# Interface variants of a minibinder against quinol monooxygenase YgiN

The target is the quinol monooxygenase YgiN from Eubacteriales.

Target sequence: MIKVIAKLTIKEDKIEELKSIIPELVAETRKEDGCLSYQLFQDVKNKKMLSFVEDWESNEALQRHMNSKHFQEAMPKIAELQEKEMELSVCTLVI

Starting minibinder sequence: DRIANLEEVLEPFENAERGAEEHPSWGIQIAHMILDALREVAPEIADEFLALVEPARSIRDGKELKRALREIREKFEERLEEERRAQ

Co-folded model of the target and the binder:
Amino acid sequence: MIKVIAKLTIKEDKIEELKSIIPELVAETRKEDGCLSYQLFQDVKNKKMLSFVEDWESNEALQRHMNSKHFQEAMPKIAELQEKEMELSVCTLVI
Amino acid sequence: DRIANLEEVLEPFENAERGAEEHPSWGIQIAHMILDALREVAPEIADEFLALVEPARSIRDGKELKRALREIREKFEERLEEERRAQ
Repeated sequence: MIKVIAKLTIKEDKIEELKSIIPELVAETRKEDGCLSYQLFQDVKNKKMLSFVEDWESNEALQRHMNSKHFQEAMPKIAELQEKEMELSVCTLVI
Repeated sequence: DRIANLEEVLEPFENAERGAEEHPSWGIQIAHMILDALREVAPEIADEFLALVEPARSIRDGKELKRALREIREKFEERLEEERRAQ
């Protein structure tokens, strides 16, 4: 199992646009084989900070996700909304 | 299968390479994520290529970054062929 945590910092005037893109991305991602969970969280104090928290069954599942149509279509749109570089962590379970 | 896991890297990496031209920080970070995920199944190969990707993080020009990532992918293809012959 692989956990991905992707922290986005979104331009303040683009947060609602981001929220319009996300539902289709999440719905299609959750249908993928090997997607164990796929959620977006917003920081309670800093509304510009949103994090994808994802669990993938395997490397193959995550690689297929990154090659999917819904990922490829969403990511360039999301990239234009970001204020700064995404912060990515790819993790394995410790405890 | 180890070979199949290595093969799965190529297309997503190529997509990150193309995306790097217009969105350098996105492209480089996705390339990093692909290789981090590979560490679960082929840590020695993942670490080898992460060491090549890390210096590319300082490249700000999208066309230059795309070329750097393409060269890394081509080396990965060569390493994949070595793995196929060894198996």

Every structure and binding outcome described here comes from prediction, not from measurement.

## The binder helices facing target Asn59 to Asn67

Once p.Glu11Lys + p.Ile34Ala is introduced into the starting design, predicted binding becomes weaker. Beforehand, Glu11 in the binder's first helix hydrogen-bonds to target Asn67, while Ile34 in the second helix rests against target Met66 and forms a backbone hydrogen bond with target Gln63. The variant cannot be placed reliably on the target, so the loss cannot be traced to either swap, and neither is kept.

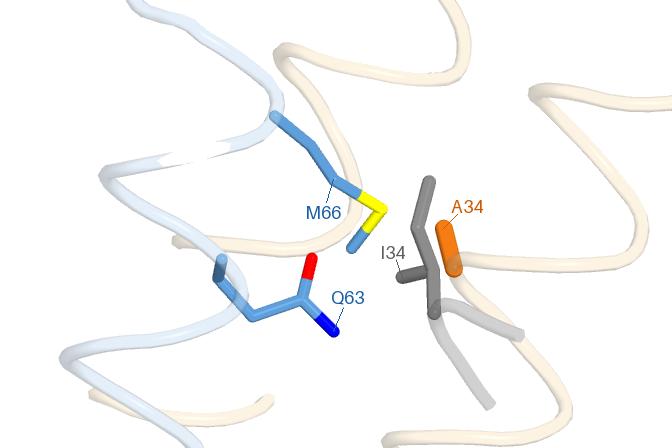
The p.Ile34Ala swap, with the old side chain in gray, the new one in orange, and target Gln63 and Met66 in blue. Throughout, dashed lines are the polar contacts of just the one model drawn; the text goes by what most predictions agree on, which may be fewer bonds.

Setting p.Asn5Gly + p.Pro12Arg against the starting design gives the start a large predicted advantage. In the first helix, binder Asn5 hydrogen-bonds to target Asn59 and Glu60, and binder Pro12 nestles among target Gln63, Met66 and Asn67. Glycine may loosen the helix and arginine may be too long for that niche, but there is no dependable model of the variant complex to confirm either idea.

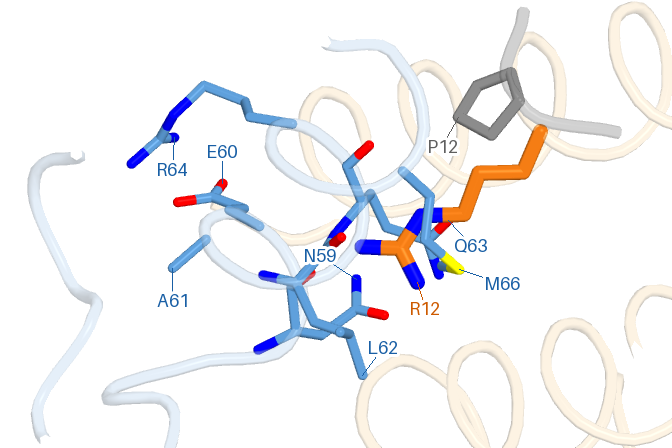
The p.Pro12Arg swap, laid onto the earlier design's pose, with target Asn59 to Arg64 and Met66.

As long as p.Asn5Gln + p.Glu11Thr is included, the binder is expected to fall far short of the starting design. Both positions remain polar, but one side chain lengthens and the other shortens, which could misalign their hydrogen bonds to target Asn59, Glu60 and Asn67. This is conjecture, since the variant's position on the target is uncertain.

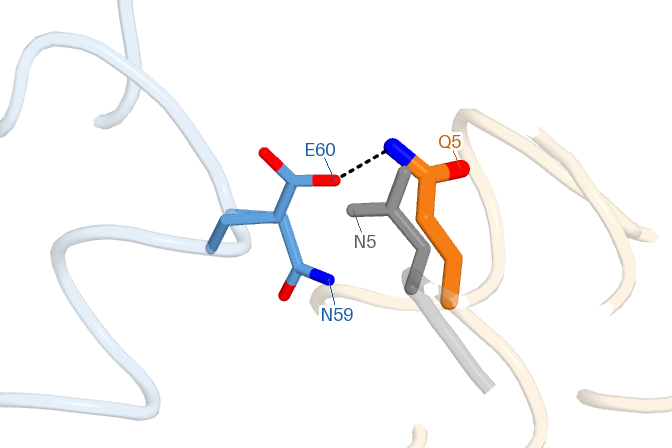
The p.Asn5Gln swap beside target Asn59 and Glu60.

In the modelled complex, the p.Asn5Val + p.Ile34Ala variant binds far more favorably than the start and becomes the best design so far. Binder Val5 lies against target Asn59 and Glu60 without the former hydrogen bonds. Binder Ala34 gives up the contact with target Met66 but keeps its backbone bond to target Gln63. Meanwhile, binder Glu8 reaches target Arg64 and replaces binder Glu11 and Asn15 as the hydrogen-bond partner of target Asn67.

A smaller residue at position 34 may let the helices settle differently. However, the same alanine appears in the weaker variant with Lys11, so the credit belongs to the pair, and both swaps are carried forward.

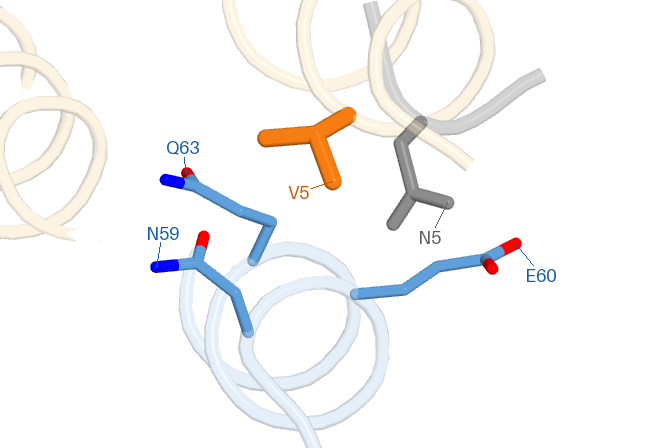
The p.Asn5Val swap beside target Asn59, Glu60 and Gln63.

## The binder's second helix and its neighbours

The p.Trp26Ala swap leaves the design a stronger predicted binder, and it is retained. In the best design so far, binder Trp26 touches only target Pro76, having lost its starting contacts with target Phe71, Met75 and Ala79. Alanine preserves the proline contact, which suggests that the bulky indole ring has become more of an obstacle than an anchor.

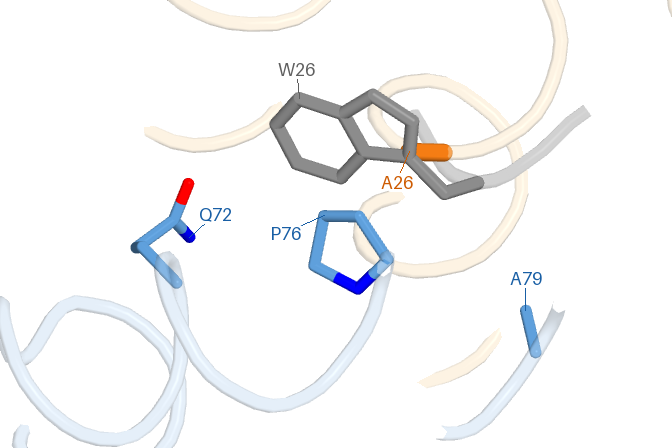
The p.Trp26Ala swap with target Gln72, Pro76 and Ala79.

Once p.Val9Tyr + p.Asp36Phe is introduced, computed binding becomes much weaker, and the pair is dropped. Before the swaps, Val9 in the binder's first helix sits against target Gln63, and binder Asp36 only grazes target Leu88. Either aromatic ring might crowd the interface, although the variant yields no trustworthy arrangement in which to check.

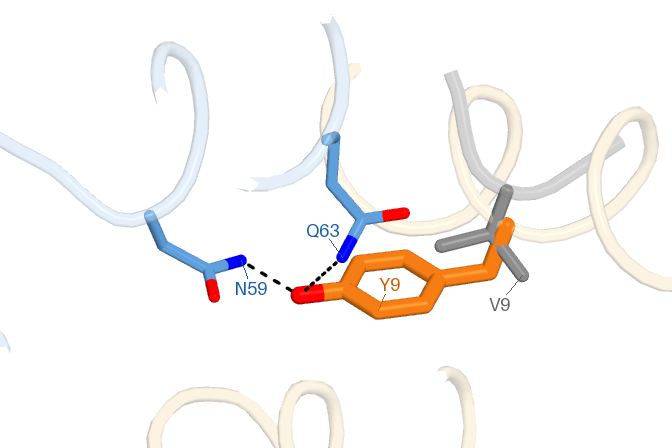
The p.Val9Tyr swap with target Asn59 and Gln63.

Between p.Ala34Asn and the best design so far, the predicted advantage lies heavily with the latter. Binder Asn34 keeps the backbone bond to target Gln63 and adds a contact with target Met66, while target Gln63 shifts its packing from binder Val9 to Val5. An added contact is therefore no guarantee of improvement. The likely cost is that of burying a larger, polar amide beside methionine without a hydrogen-bond partner for the side chain.

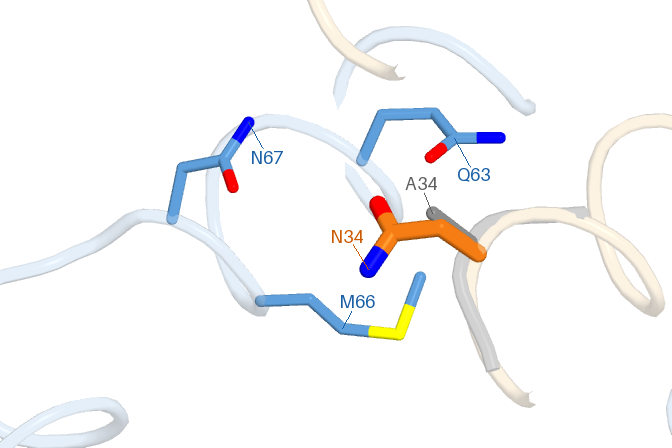
The p.Ala34Asn swap with target Gln63, Met66 and Asn67.

With p.Met33Tyr + p.Glu40Asn included, the binder is predicted to trail the best design so far by a wide margin. Binder Met33 occupies a hydrophobic patch formed by target Met66, Phe71, Met75 and Leu88. Tyrosine loses these contacts and instead lies against target Met86, hydrogen-bonding to its backbone. Binder Asn40 retains the glutamate's hydrogen bond to target Asn59 but no longer reaches target Ile2 or Thr92. Lost packing at either site could account for the decline.

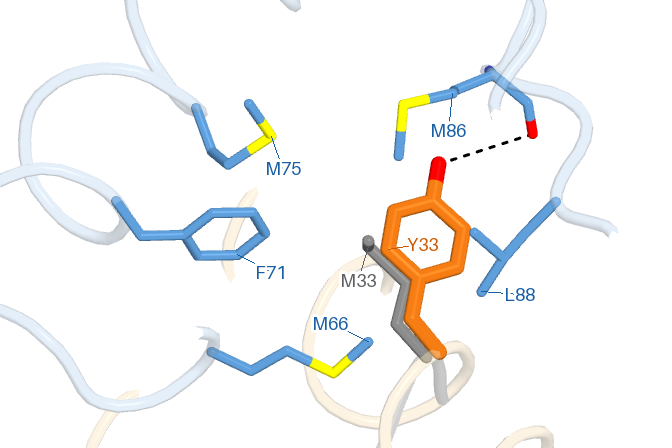
The p.Met33Tyr swap among target Met66, Phe71, Met75, Met86 and Leu88.

When modelled with the target, the p.Ala37Gln + p.Arg57Thr variant binds far less favorably than the best design so far. Binder Ala37 fits against target Leu62 and makes a backbone hydrogen bond to target Asn59, while Arg57, in the binder's third helix, forms a salt bridge with target Glu85. No reliable complex emerges, but glutamine probably needs more room than is available, and uncharged threonine cannot form the ion pair.

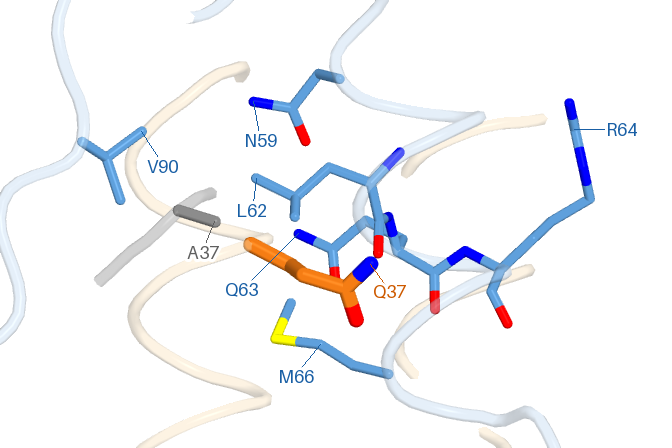
The p.Ala37Gln swap, laid onto the earlier design's pose, with target residues including Asn59, Leu62, Met66 and Val90.

The combination p.Glu11Tyr + p.Ala37Asn leaves the design a much weaker predicted binder and is not kept. It alters the residues that touch target Asn67 and Leu62, respectively, and their new contacts cannot be assigned with confidence. Because binder Arg57 is unchanged here, the result adds to the suspicion that position 37 has little room for a larger, polar group.

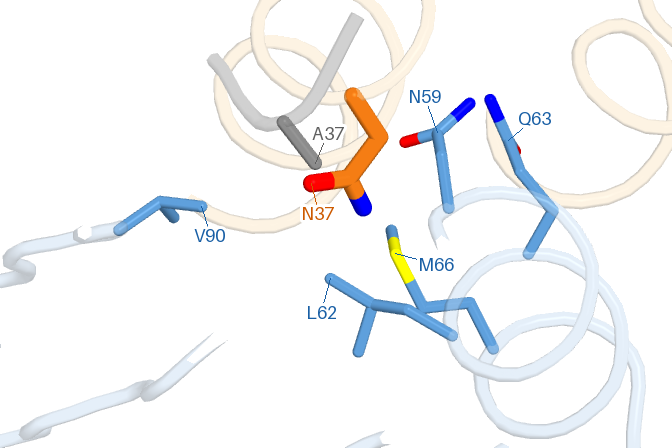
The p.Ala37Asn swap with target Asn59, Leu62, Gln63, Met66 and Val90.

Once p.Ala26Leu + p.Leu38Phe is introduced, modelled binding falls far below that of the best design so far. Binder Leu26 reaches target Met75 as well as Pro76, while binder Phe38, like the leucine it replaces, only brushes target Asn59 and Gln63. Elsewhere, binder Gln29 gains contact with target Glu85, but binder Val5 and Met33 part from target Asn59 and Phe71, respectively. The added bulk may shift the binder at the expense of more useful packing.

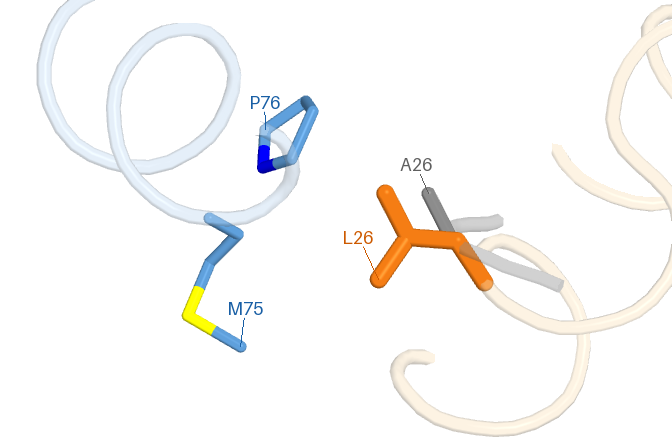
The p.Ala26Leu swap beside target Met75 and Pro76.

## Contacts around target Asn67, Leu62 and Glu85

Comparing p.Glu11Tyr + p.Arg57Lys with the best design so far gives a near tie in predicted binding, and the swaps are not adopted. Binder Tyr11 still leans on target Asn67, and binder Lys57 maintains the salt bridge to target Glu85. Either positive side chain appears to serve. The tolerance of Tyr11 also points to Asn37 as the probable liability when those binder residues are combined.

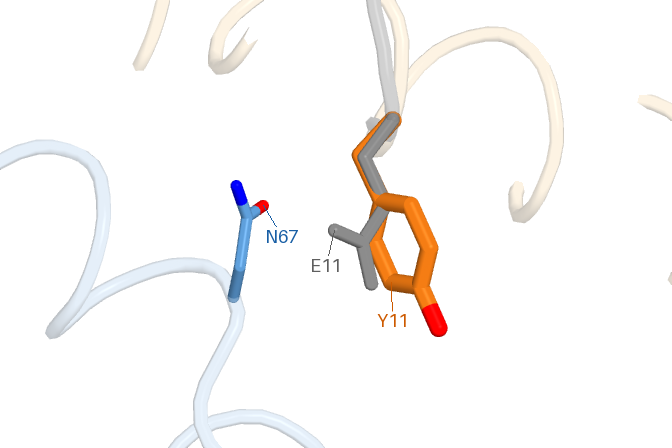
The p.Glu11Tyr swap beside target Asn67.

As long as it carries p.Ala37Phe + p.Arg57Ala, the binder is expected to perform far worse than the best design so far. A large ring replaces the methyl group next to target Leu62, and the charge that pairs with target Glu85 disappears. The docking geometry is unresolved. Crowding would fit all the replacements of binder Ala37, whether polar or hydrophobic, although the missing salt bridge may also matter here.

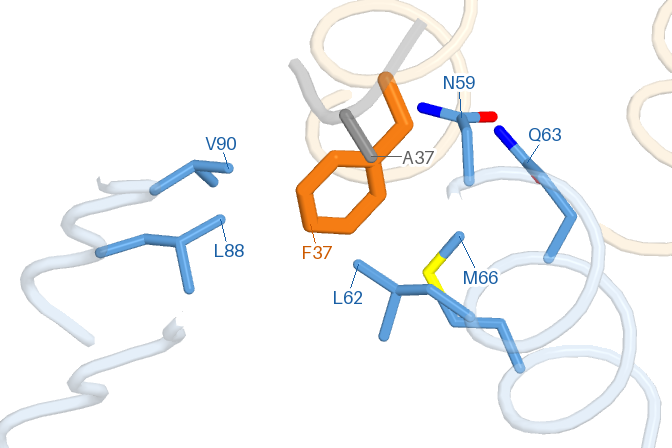
The p.Ala37Phe swap with target residues including Leu62, Met66, Leu88 and Val90.

In the computed complex, the p.Pro12Thr variant binds more favorably and becomes the best design so far. Where proline simply rests on target Asn67, binder Thr12 forms both backbone and side-chain hydrogen bonds with it. Binder Asn15 regains its bond to target Asn67 and its contact with target Gln72, and binder His23 meets target Pro76, although binder Val9 loses target Gln63. The hydroxyl plausibly suits the target's amide, and removing proline may also relax the first helix.

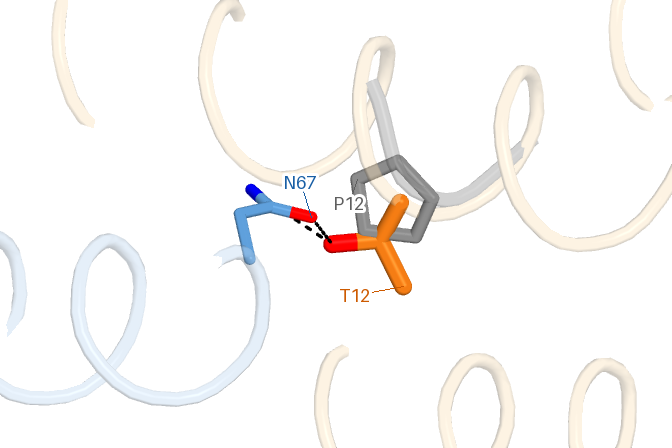
The p.Pro12Thr swap beside target Asn67.

The p.Glu11His swap leaves predicted binding about equally good, so glutamate stays. Histidine makes only a glancing contact with target Asn67, where glutamate sits more closely. Binder position 11 seems to contribute little once its neighbours supply the hydrogen bonds to that residue.

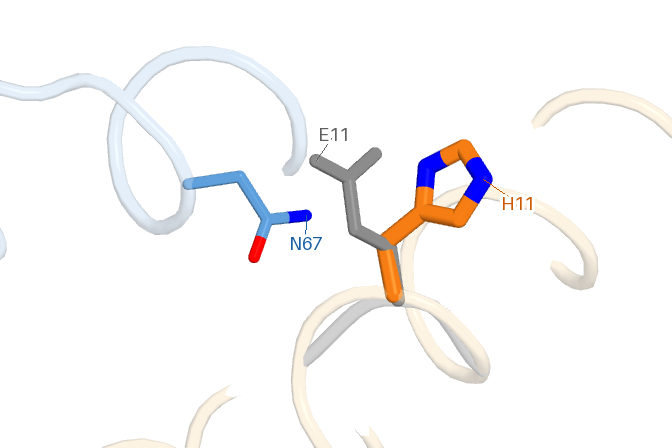
The p.Glu11His swap beside target Asn67.

## The target's strands and the interface rim

Once p.Glu11Lys + p.Asp36Ile is introduced, predicted binding is neither appreciably tighter nor weaker, and the best design so far stands. Binder Lys11 scarcely reaches target Asn67, whereas binder Ile36 settles against target Leu88, which aspartate only skims. The swaps may each have little effect, or a hydrophobic gain may offset a loss at position 11.

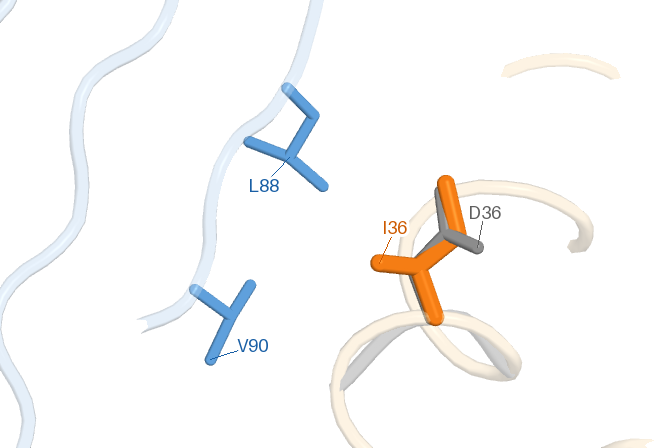
The p.Asp36Ile swap with target Leu88 and Val90.

Weighed against p.Asn15Ser + p.Glu40Lys, the best design so far holds the predicted advantage. The shorter binder Ser15 loses the hydrogen bond to target Asn67 and most of the contact with target Gln72. Binder Lys40 loses the hydrogen bond to target Asn59 and the close fit against target Ile2 and Thr92. Although binder Gln29 gains a bond to the backbone of target Met86, binder Met33 separates from target Met66 and Phe71, suggesting that changes at the rim can loosen the center.

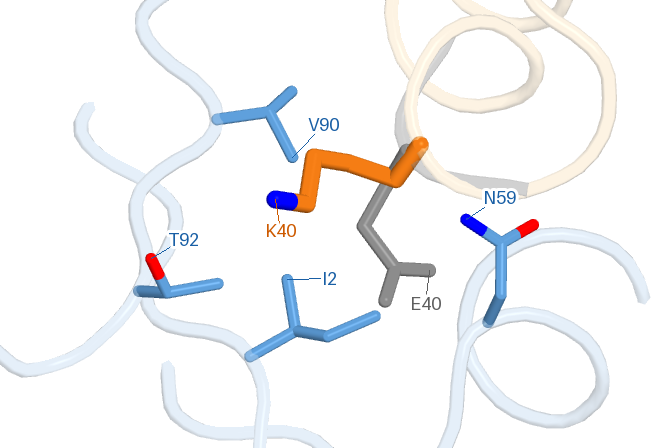
The p.Glu40Lys swap with target Ile2, Asn59, Val90 and Thr92.

With p.Gly27Met + p.Asp36Ile included, the binder is predicted to outbind the best design so far, and both swaps are kept. Binder Ile36 again lies against target Leu88. Binder Met27 lightly touches target Gln72 and Pro76, where glycine has no consistent contact. Binder Val9 and Ala26 gain packing with target Gln63 and Met75, respectively, and binder Gln29 hydrogen-bonds to target Gln82, while binder Asn15 loses target Gln72.

The methionine's faint contacts hardly explain the gain, though replacing glycine may steady the second helix. Neither swap is tested alone, so their shares remain unknown.

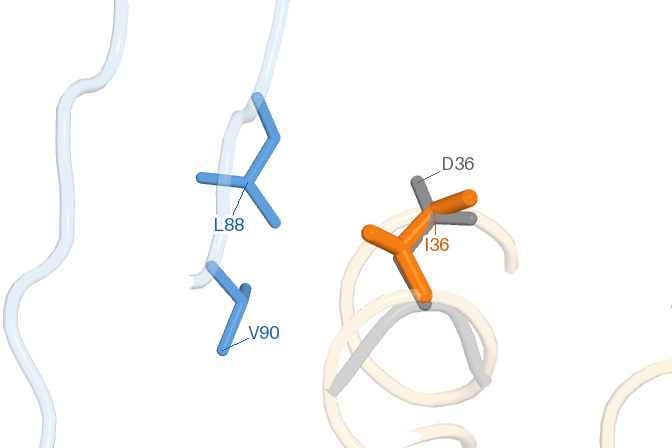
The p.Asp36Ile swap beside target Leu88 and Val90.

## The complete interface

The best design overall carries p.Asn5Val + p.Pro12Thr + p.Trp26Ala + p.Gly27Met + p.Ile34Ala + p.Asp36Ile. It is predicted to bind far better than the start, and its interface is modelled with confidence.

Final sequence: DRIAVLEEVLETFENAERGAEEHPSAMIQIAHMALIALREVAPEIADEFLALVEPARSIRDGKELKRALREIREKFEERLEEERRAQ

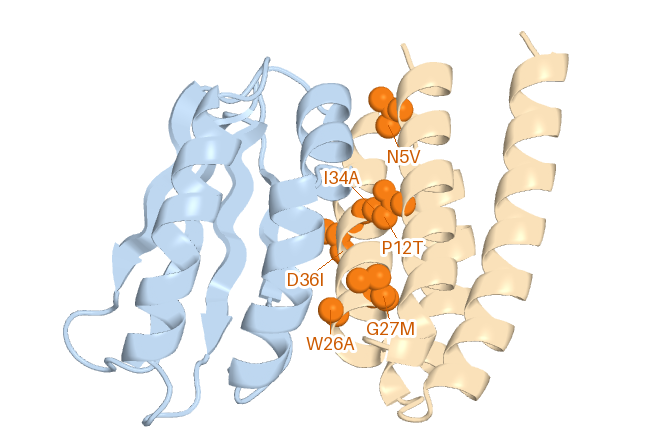
The whole final complex, with the target in pale blue, the binder in pale orange, and side chains that differ from the start as orange spheres.

The predictions favor a second helix that combines aliphatic packing with small residues at points of close approach. Binder Ile30 and Met33 together cover target Phe71, Met75, Met86 and Leu88, and binder Ile36, favored in combination with Met27, extends that surface. Alanine is preferred at binder positions 26, 34 and 37, with support from single swaps at 26 and 34 but only from paired swaps at 37.

Around this center, the models favor well-placed polar groups. Binder Glu8, Thr12 and Asn15 hydrogen-bond to target Asn67, binder Gln29 to target Gln82 and the Met86 backbone, and binder Glu40 to target Asn59. Arginine or lysine at binder position 57 pairs with target Glu85. At binder position 5, compact, nonpolar valine is favored alongside Ala34, while position 11 accepts varied side chains in the improved designs.

The predictions argue against tryptophan at binder position 26, asparagine at 34 and, where threonine is an option, proline at 12. Less directly, because the swaps come in pairs, they also discourage enlarging Ala37, placing aromatic rings at 9, 33, 36 or 38, introducing arginine at 12, and giving up Asn15, Glu40 or the positive charge at 57.